Antibody Fv variants against bacterial 50S ribosomal protein L29

Target, ribosomal protein L29: MARGWESKAIESQQDDAERKPAERSPLTPDERARLQQRAGLQLALAETQAQMGAACRPAHREMLKLRLDAIQDQLKDL

Starting Fv (H: heavy chain, L: light chain, each numbered sequentially): VH: EVQLVESGGGLVQPGGSLRLSCAASGYTIGDDAMNWVRQAPGKGLEWVGRIYLIIGRTQYSGKFKGRFTISADTSKNTAYLQMNSLRAEDTAVYYCARLELPYINVVDVWGQGTLVTVSS VL: DIQMTQSPSSLSASVGDRVTITCRSSQSLYYLLLGNLLEWYQQKPGKAPKLLIYKASNLESGVPSRFSGSGSGTDFTLTISSLQPEDFATYYCFQNSFLSSTFGQGTKVEIK

Predicted structure:
């Protein structure tokens, strides 16, 4: 079982310079739509990554890799 | 200020059912996710499950085998934990906890908890 | 479910000591584009847990800089560089993936 596609490179996500306090206004319709798309894709990414970690067959792993790449490309557009 | 207030705890017989509520204020629960976490007296924290309201998905710890159901009513800004077929080992303080999605995906706000006692 | 194992289960320490708590997961917690989805919490008796560290190494706002997190993949560490009286508590690691979540069993830090 291969888990070697997992990147060990530091993905330094910048912390927000100021983490928001717990309270906030409702999201605008556009903000909510983007959040909904992002959350759905992030979940699908995690699901696909977990399936890749469990997959043994080369053909299955290739299909999962293609799916993973597609989800990553969609997340980059958000 | 953001607050989460759990309610609905109490004493219940084994085999019984109970619904806990988590009333949120200071934000709209439909934009985030809500976790349920429990802690038996003198024991550690145990994740029960989560609802991602923004995408309508729920997830559960396998330890509960379909006995617990998480739901929400966005018009009341409230999440729920329905617990069925309760057992003595379900005795715990139950917390709801917000998973904040718009920024950094962390559990950042907790309620004070509600005690559920399952005893004959 | 992902298993989370903390070590030690408890420890005794004095004010000023350096404290190290480790957490090991049964699967990698590194997720593409998201990082290491591992959090550390502090809990005092009768209180709800408090977030200290998120994504393995990021300090939550308002948390003293004596707290730090490190590690990646399956092995993670919480360090308190100089223990203070208010730091005697129970500490939990928490994996917070989009698929599930799991707490470690906790580490109780007691006054020596």
């Amino acid at each position: 079982m291969a888990r070697g596609w997992e990147s060990k490179a530091i993905e330094s996500q910048q912390d927000d310079a100021e983490r928001k306090p717990a309270e906030r206004s409702p999201l605008t319709p556009d903000e909510r739509a983007r959040l909904q798309q992002r959350a759905g894709l992030q979940l699908a990414l995690a699901e696909t990554q977990a399936q890749m970690g469990a997959a043994c067959r080369p053909a299955h792993r290739e299909m999962l890799k293609l799916r993973l790449d597609a989800i990553q490309d969609q997340l980059k557009d958000l | 200020e953001v607050q989460l207030v759990e309610s609905g705890g109490g004493l219940v017989q084994p085999g019984g059912s109970l619904r806990l509520s988590c009333a949120a204020s200071g934000y709209t629960i439909g934009d985030d996710a809500m976790n349920w976490v429990r802690q038996a007296p003198g024991k550690g924290l145990e994740w029960v499950g989560r609802i991602y309201l923004i995408i309508g998905r729920t997830q559960y710890s396998g330890k509960f085998k379909g006995r617990f159901t998480i739901s929400a009513d966005t018009s009341k800004n409230t999440a729920y934990l329905q617990m069925n077929s309760l057992r003595a080992e379900d005795t715990a303080v139950y917390y709801c906890a917000r998973l904040e999605l718009p920024y950094i995906n962390v559990v950042d706000v907790w309620g004070q908890g509600t005690l559920v006692t399952v005893s004959s | 479910d992902i298993q989370m194992t903390q070590s030690p289960s408890s420890l005794s320490a004095s004010v000023g000591d350096r404290v190290t708590i480790t957490c090991r997961s049964s699967q990698s917690l590194y997720y593409l584009l998201l990082g290491n989805l591992l959090e550390w919490y502090q809990q005092k008796p009768g209180k709800a847990p408090k977030l200290l560290i998120y994504k393995a190494s990021n300090l939550e706002s308002g948390v003293p800089s004596r707290f730090s997190g490190s590690g990646s993949g399956t092995d993670f560490t919480l360090t308190i560089s100089s223990l203070q009286p208010e730091d005697f508590a129970t500490y939990y690691c928490f994996q917070n993936s989009f698929l599930s979540s799991t707490f470690g069993q906790g580490t109780k830090v007691e006054i020596k």

Every structure and binding effect described here is a computational prediction, not a measurement.

1. H:Asn105 to Asp alters a CDR-H3 residue that only grazes target Gln42. The binder with this substitution is predicted to match the starting design, which remains the baseline. The pose shifts, but Asp stays just as peripheral, and its charge apparently finds no partner.

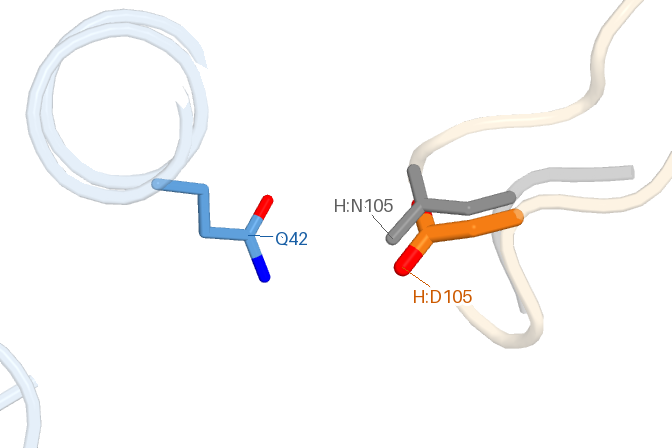
H:Asn105 to Asp beside target Gln42, with the old side chain in gray, the new one in orange and the target in blue. The close-ups each come from a single predicted structure, whose polar contacts are dashed; the discussion ignores those that don't recur across predictions.

2. L:Phe98 to Pro removes a CDR-L3 aromatic ring lying against target Gln42 and Leu43. This variant is expected to bind more strongly, and it becomes the baseline. Pro rests on target Ala46 in a shifted pose, where H:Tyr52 reaches target Leu43 and H:Glu100 pairs with target Arg19. A compact, rigid residue may let the Fv settle better against the helix.

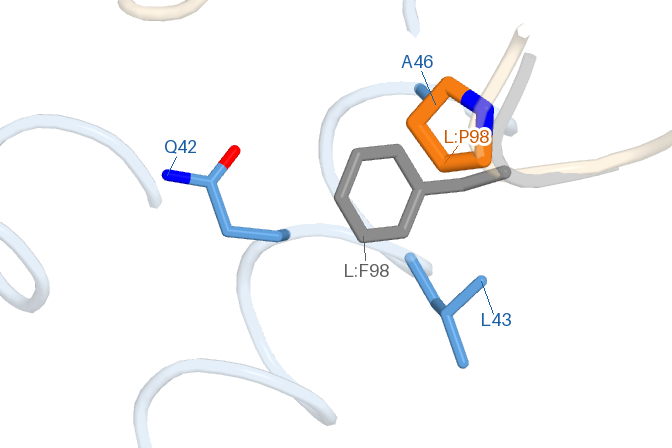
L:Phe98 to Pro, with target Gln42, Leu43 and Ala46.

3. H:Glu100 to Asp shortens the CDR-H3 acid paired with target Arg19. The substitution is modelled as binding-neutral and is not kept. Asp pairs with target Arg24 instead, while L:Glu60 loses its salt bridge to target Arg19, so gains and losses plausibly cancel.

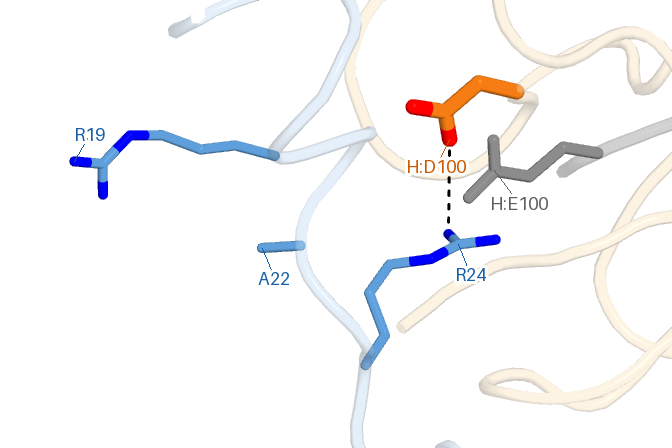
H:Glu100 to Asp, with target Arg19, Ala22 and Arg24.

4. H:Pro102 to Glu comes together with L:Leu32 to Ile. The CDR-H3 proline touches target Leu35, and the CDR-L1 leucine sits against target Leu45, Gln49 and Leu68. Predicted affinity rises, and both substitutions enter the baseline. Glu forms a salt bridge with target Arg24. Ile keeps the leucine's contacts, including a hydrogen bond from its backbone to target Gln49, and adds target Gln72. Charge pairing and fuller packing could each contribute, but neither substitution is tested alone.

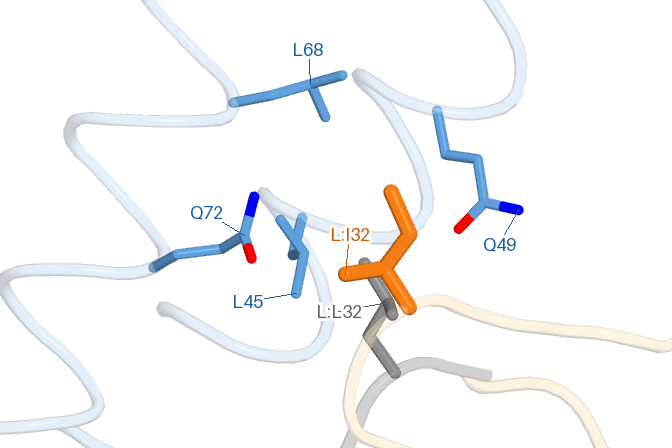
L:Leu32 to Ile, with target Leu45, Gln49, Leu68 and Gln72.

5. L:Ile32 to Val trims the side chain nestled among target Leu45, Gln49, Leu68 and Gln72. Computed affinity appears the same, so Ile stays. Val keeps the backbone bond to target Gln49 and the contact with Gln72, but loses the leucines. L:Leu34 now meets target Leu45, which may compensate.

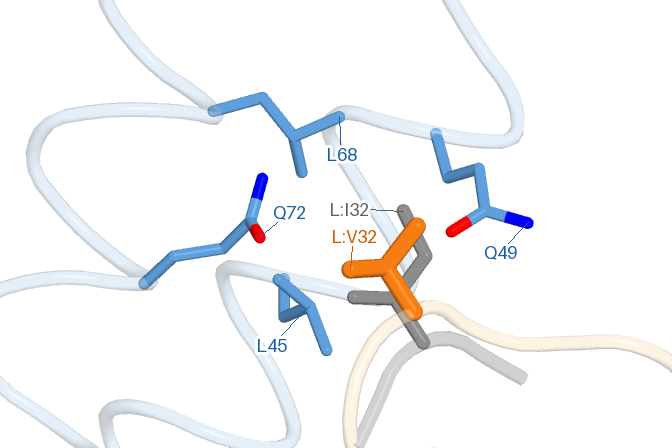
L:Ile32 to Val, with target Leu45, Gln49, Leu68 and Gln72.

6. H:Ile104 to Thr adds polarity at a CDR-H3 position with no lasting target contact. This binder is predicted to match the baseline and is set aside. Thr does not engage either. As the pose moves, target Arg24 trades H:Glu102 for H:Glu100, probably an even exchange.

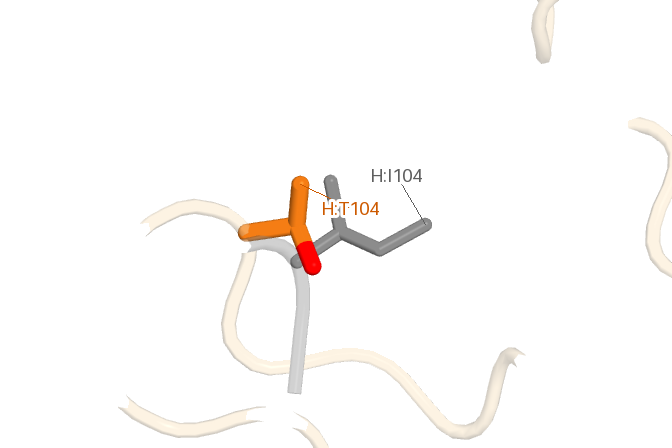
H:Ile104 to Thr, with no target residue near enough to draw.

7. H:Glu100 to Asp is combined with H:Ile104 to Thr; neither old residue consistently touches the target in this baseline. Binding is expected to be on par, and neither substitution is retained. Asp bridges to target Arg24, whose backbone also bonds with that of H:Gly26, while Thr stays uninvolved. In a likely offset, H:Arg98 loses its hydrogen bond to the backbone of target Ala22, and H:Val2 leaves target Glu23.

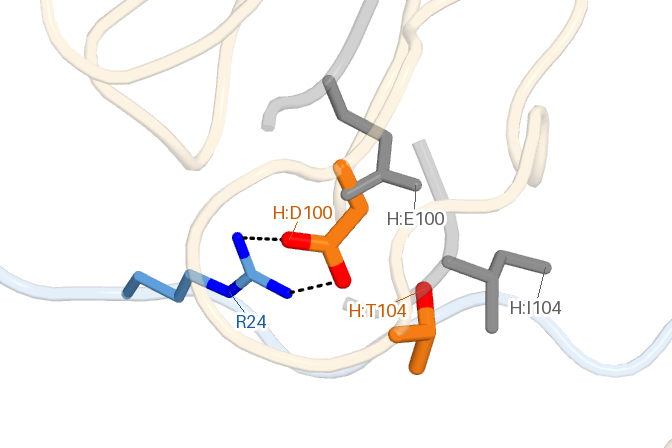
H:Glu100 to Asp and H:Ile104 to Thr, with target Arg24.

8. H:Glu100 to Asp and H:Leu101 to Met change the unengaged acid and a neighbour that brushes target Leu35. The pair is binding-neutral in the prediction, so the baseline stands. Asp pairs with target Arg24, and the longer Met reaches target Ala39. Contacts lost at target Ala22, Glu23 and Gln42 may balance these gains.

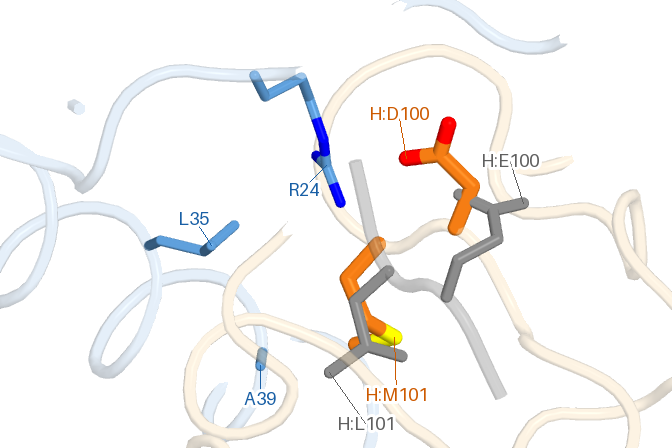
H:Leu101 to Met and H:Glu100 to Asp, with target Arg24, Leu35 and Ala39.

9. H:Glu100 to Asp is now made alone, again replacing an acid without a regular partner. Modelled affinity holds steady, and Glu stays. The salt bridge to target Arg24 returns, as do the losses at target Ala22, Glu23 and Gln42. The shorter acid seems sufficient to cause this trade.

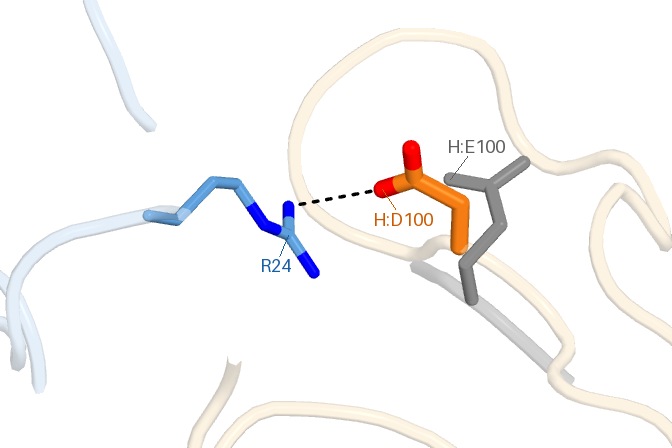
H:Glu100 to Asp, with target Arg24.

10. H:Gly30 to Ser, in CDR-H1, accompanies H:Glu100 to Asp; both old residues lack persistent target contacts. Predicted affinity appears unchanged, and the pair is dropped. The serine backbone bonds to target Arg32, and Asp pairs with target Arg24. The recurring losses at target Ala22, Glu23 and Gln42 may again absorb any benefit.

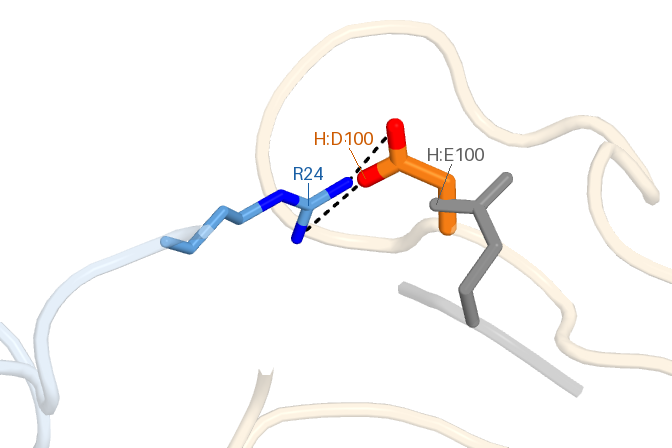
H:Glu100 to Asp in the paired variant, with target Arg24.

11. H:Arg98 to Lys and L:Leu33 to Val are made together. The arginine bonds to the backbone of target Ala22, and the leucine lies against target Leu45, Gln72 and Leu75. This binder is computed to match the baseline, which is retained. Lys loses the hydrogen bond and sits near the like charge of target Arg24, while Val falls short of target Leu75. New hydrogen bonds to the target backbone at Arg24 and Leu27 may make up the difference.

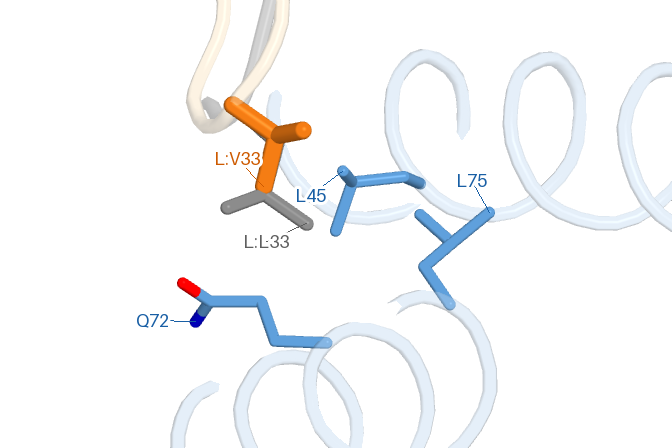
L:Leu33 to Val, with the old binder overlaid on the new pose beside target Leu45, Gln72 and Leu75.

12. H:Gly30 to Ser, on its own, adds a small polar side chain where glycine makes no stable contact. The variant is expected to bind on par with the baseline and is not adopted. Ser bonds to target Arg32 through both backbone and side chain. These contacts do not explain the flat result, though such bonds often merely replace bonds to water.

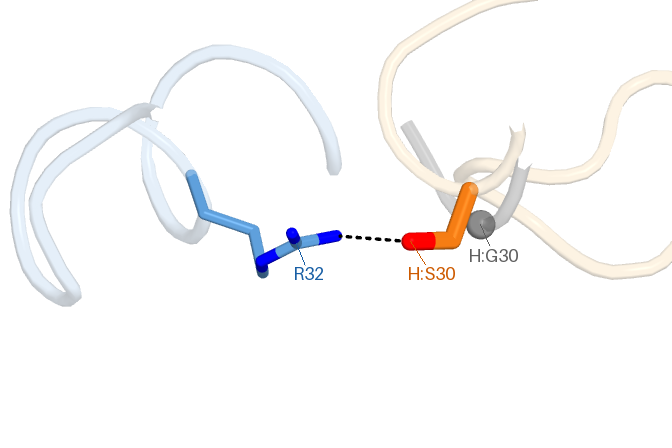
H:Gly30 to Ser, with target Arg32.

13. H:Gly26 to Asn comes with H:Glu102 to Tyr. The glycine skims target Glu23 and Arg24, and the glutamate forms a salt bridge with that arginine. The combination is predicted to be binding-neutral and is not carried forward. Asn makes no firm contact, whereas Tyr spreads across target Arg24, Leu27, Glu31 and Leu35 and bonds through its backbone to target Arg38. H:Glu100 takes over the salt bridge, which may explain why removing an acid is tolerated.

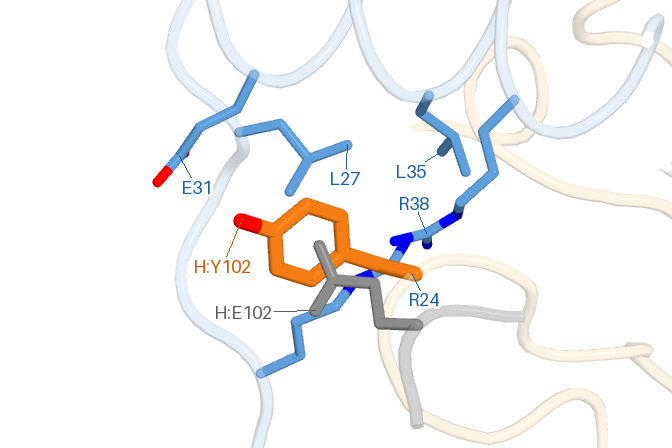
H:Glu102 to Tyr, with target Arg24, Leu27, Glu31, Leu35 and Arg38.

14. H:Gly26 to Ser and H:Tyr103 to Glu replace the glycine near target Glu23 and Arg24 and a tyrosine with no settled contact. Computed affinity holds steady, leaving the baseline in place. The pose shifts, but Ser remains unengaged and Glu only grazes target Met1. Both are probably too peripheral to matter here.

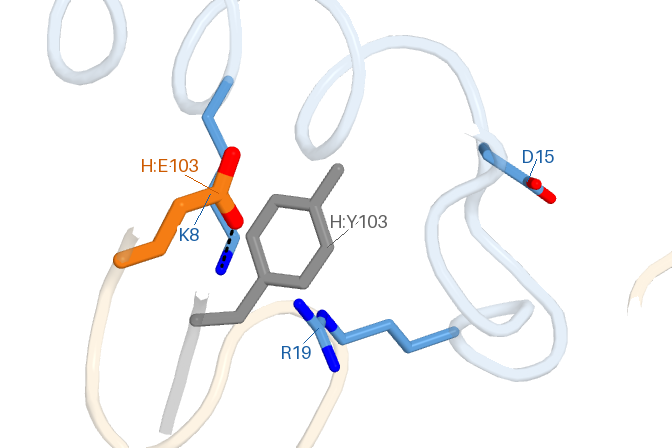
H:Tyr103 to Glu, with target Lys8, Asp15 and Arg19.

15. L:Ile32 to His places a polar ring where Ile meets target Leu45, Gln49, Leu68 and Gln72. Predicted affinity is lower than the baseline's, so Ile stays. His touches only target Gln72 and loses the backbone bond to target Gln49, while neighbouring L:Leu33 comes away from target Leu45 and Gln72. Leu, Ile and Val all preserve that bond, suggesting that the ring fits this partly hydrophobic patch poorly and displaces the loop.

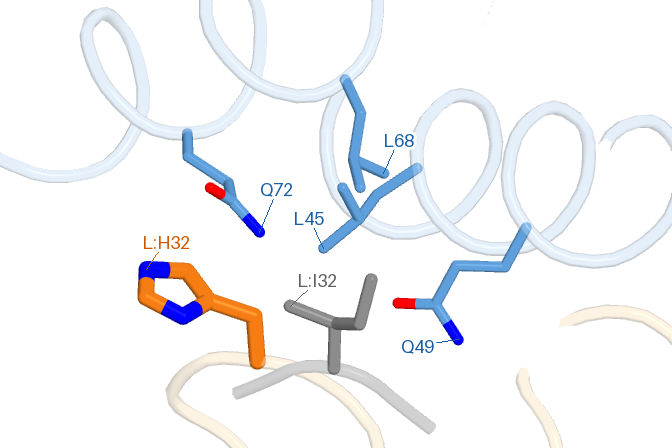
L:Ile32 to His, with target Leu45, Gln49, Leu68 and Gln72.

The best design overall is variant 4, carrying L:Phe98 to Pro, H:Pro102 to Glu and L:Leu32 to Ile: VH: EVQLVESGGGLVQPGGSLRLSCAASGYTIGDDAMNWVRQAPGKGLEWVGRIYLIIGRTQYSGKFKGRFTISADTSKNTAYLQMNSLRAEDTAVYYCARLELEYINVVDVWGQGTLVTVSS VL: DIQMTQSPSSLSASVGDRVTITCRSSQSLYYILLGNLLEWYQQKPGKAPKLLIYKASNLESGVPSRFSGSGSGTDFTLTISSLQPEDFATYYCFQNSPLSSTFGQGTKVEIK

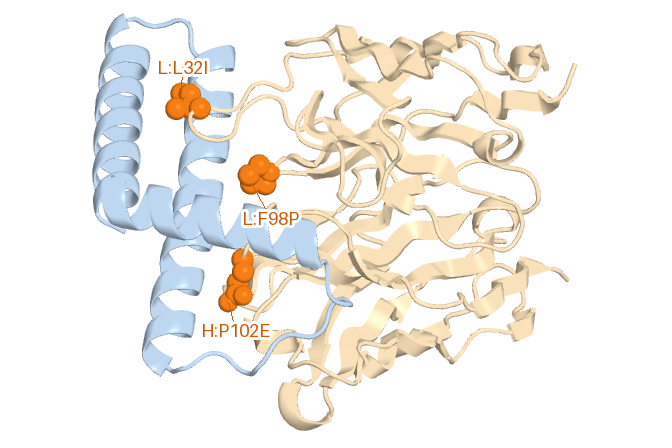
The final complex, with the target in pale blue, the binder in pale orange and the substituted side chains as orange spheres.

This design is predicted to bind far better than the starting Fv, with moderate confidence in its modelled interface.

The predictions favor an aliphatic residue at L:32, facing target Leu45 and Leu68 with its backbone bonded to target Gln49, and compact Pro at L:98 beside target Leu43 and Ala46. They also tend to pair a CDR-H3 acid with target Arg24, from either H:100 or H:102. Other contacts persist from start to finish but are untested: hydrophobic H:Ile54 and H:Ile55 along the target helix from Arg32 to Gly40, and salt bridges from H:Asp31, H:Asp32, H:Arg57 and L:Glu60 to target Arg32, Arg24, Glu47 and Arg19, respectively. The predictions argue against His at L:32 or a return to Phe at L:98, and show no gain from shortening H:Glu100 or adding hydrogen bonds at H:30.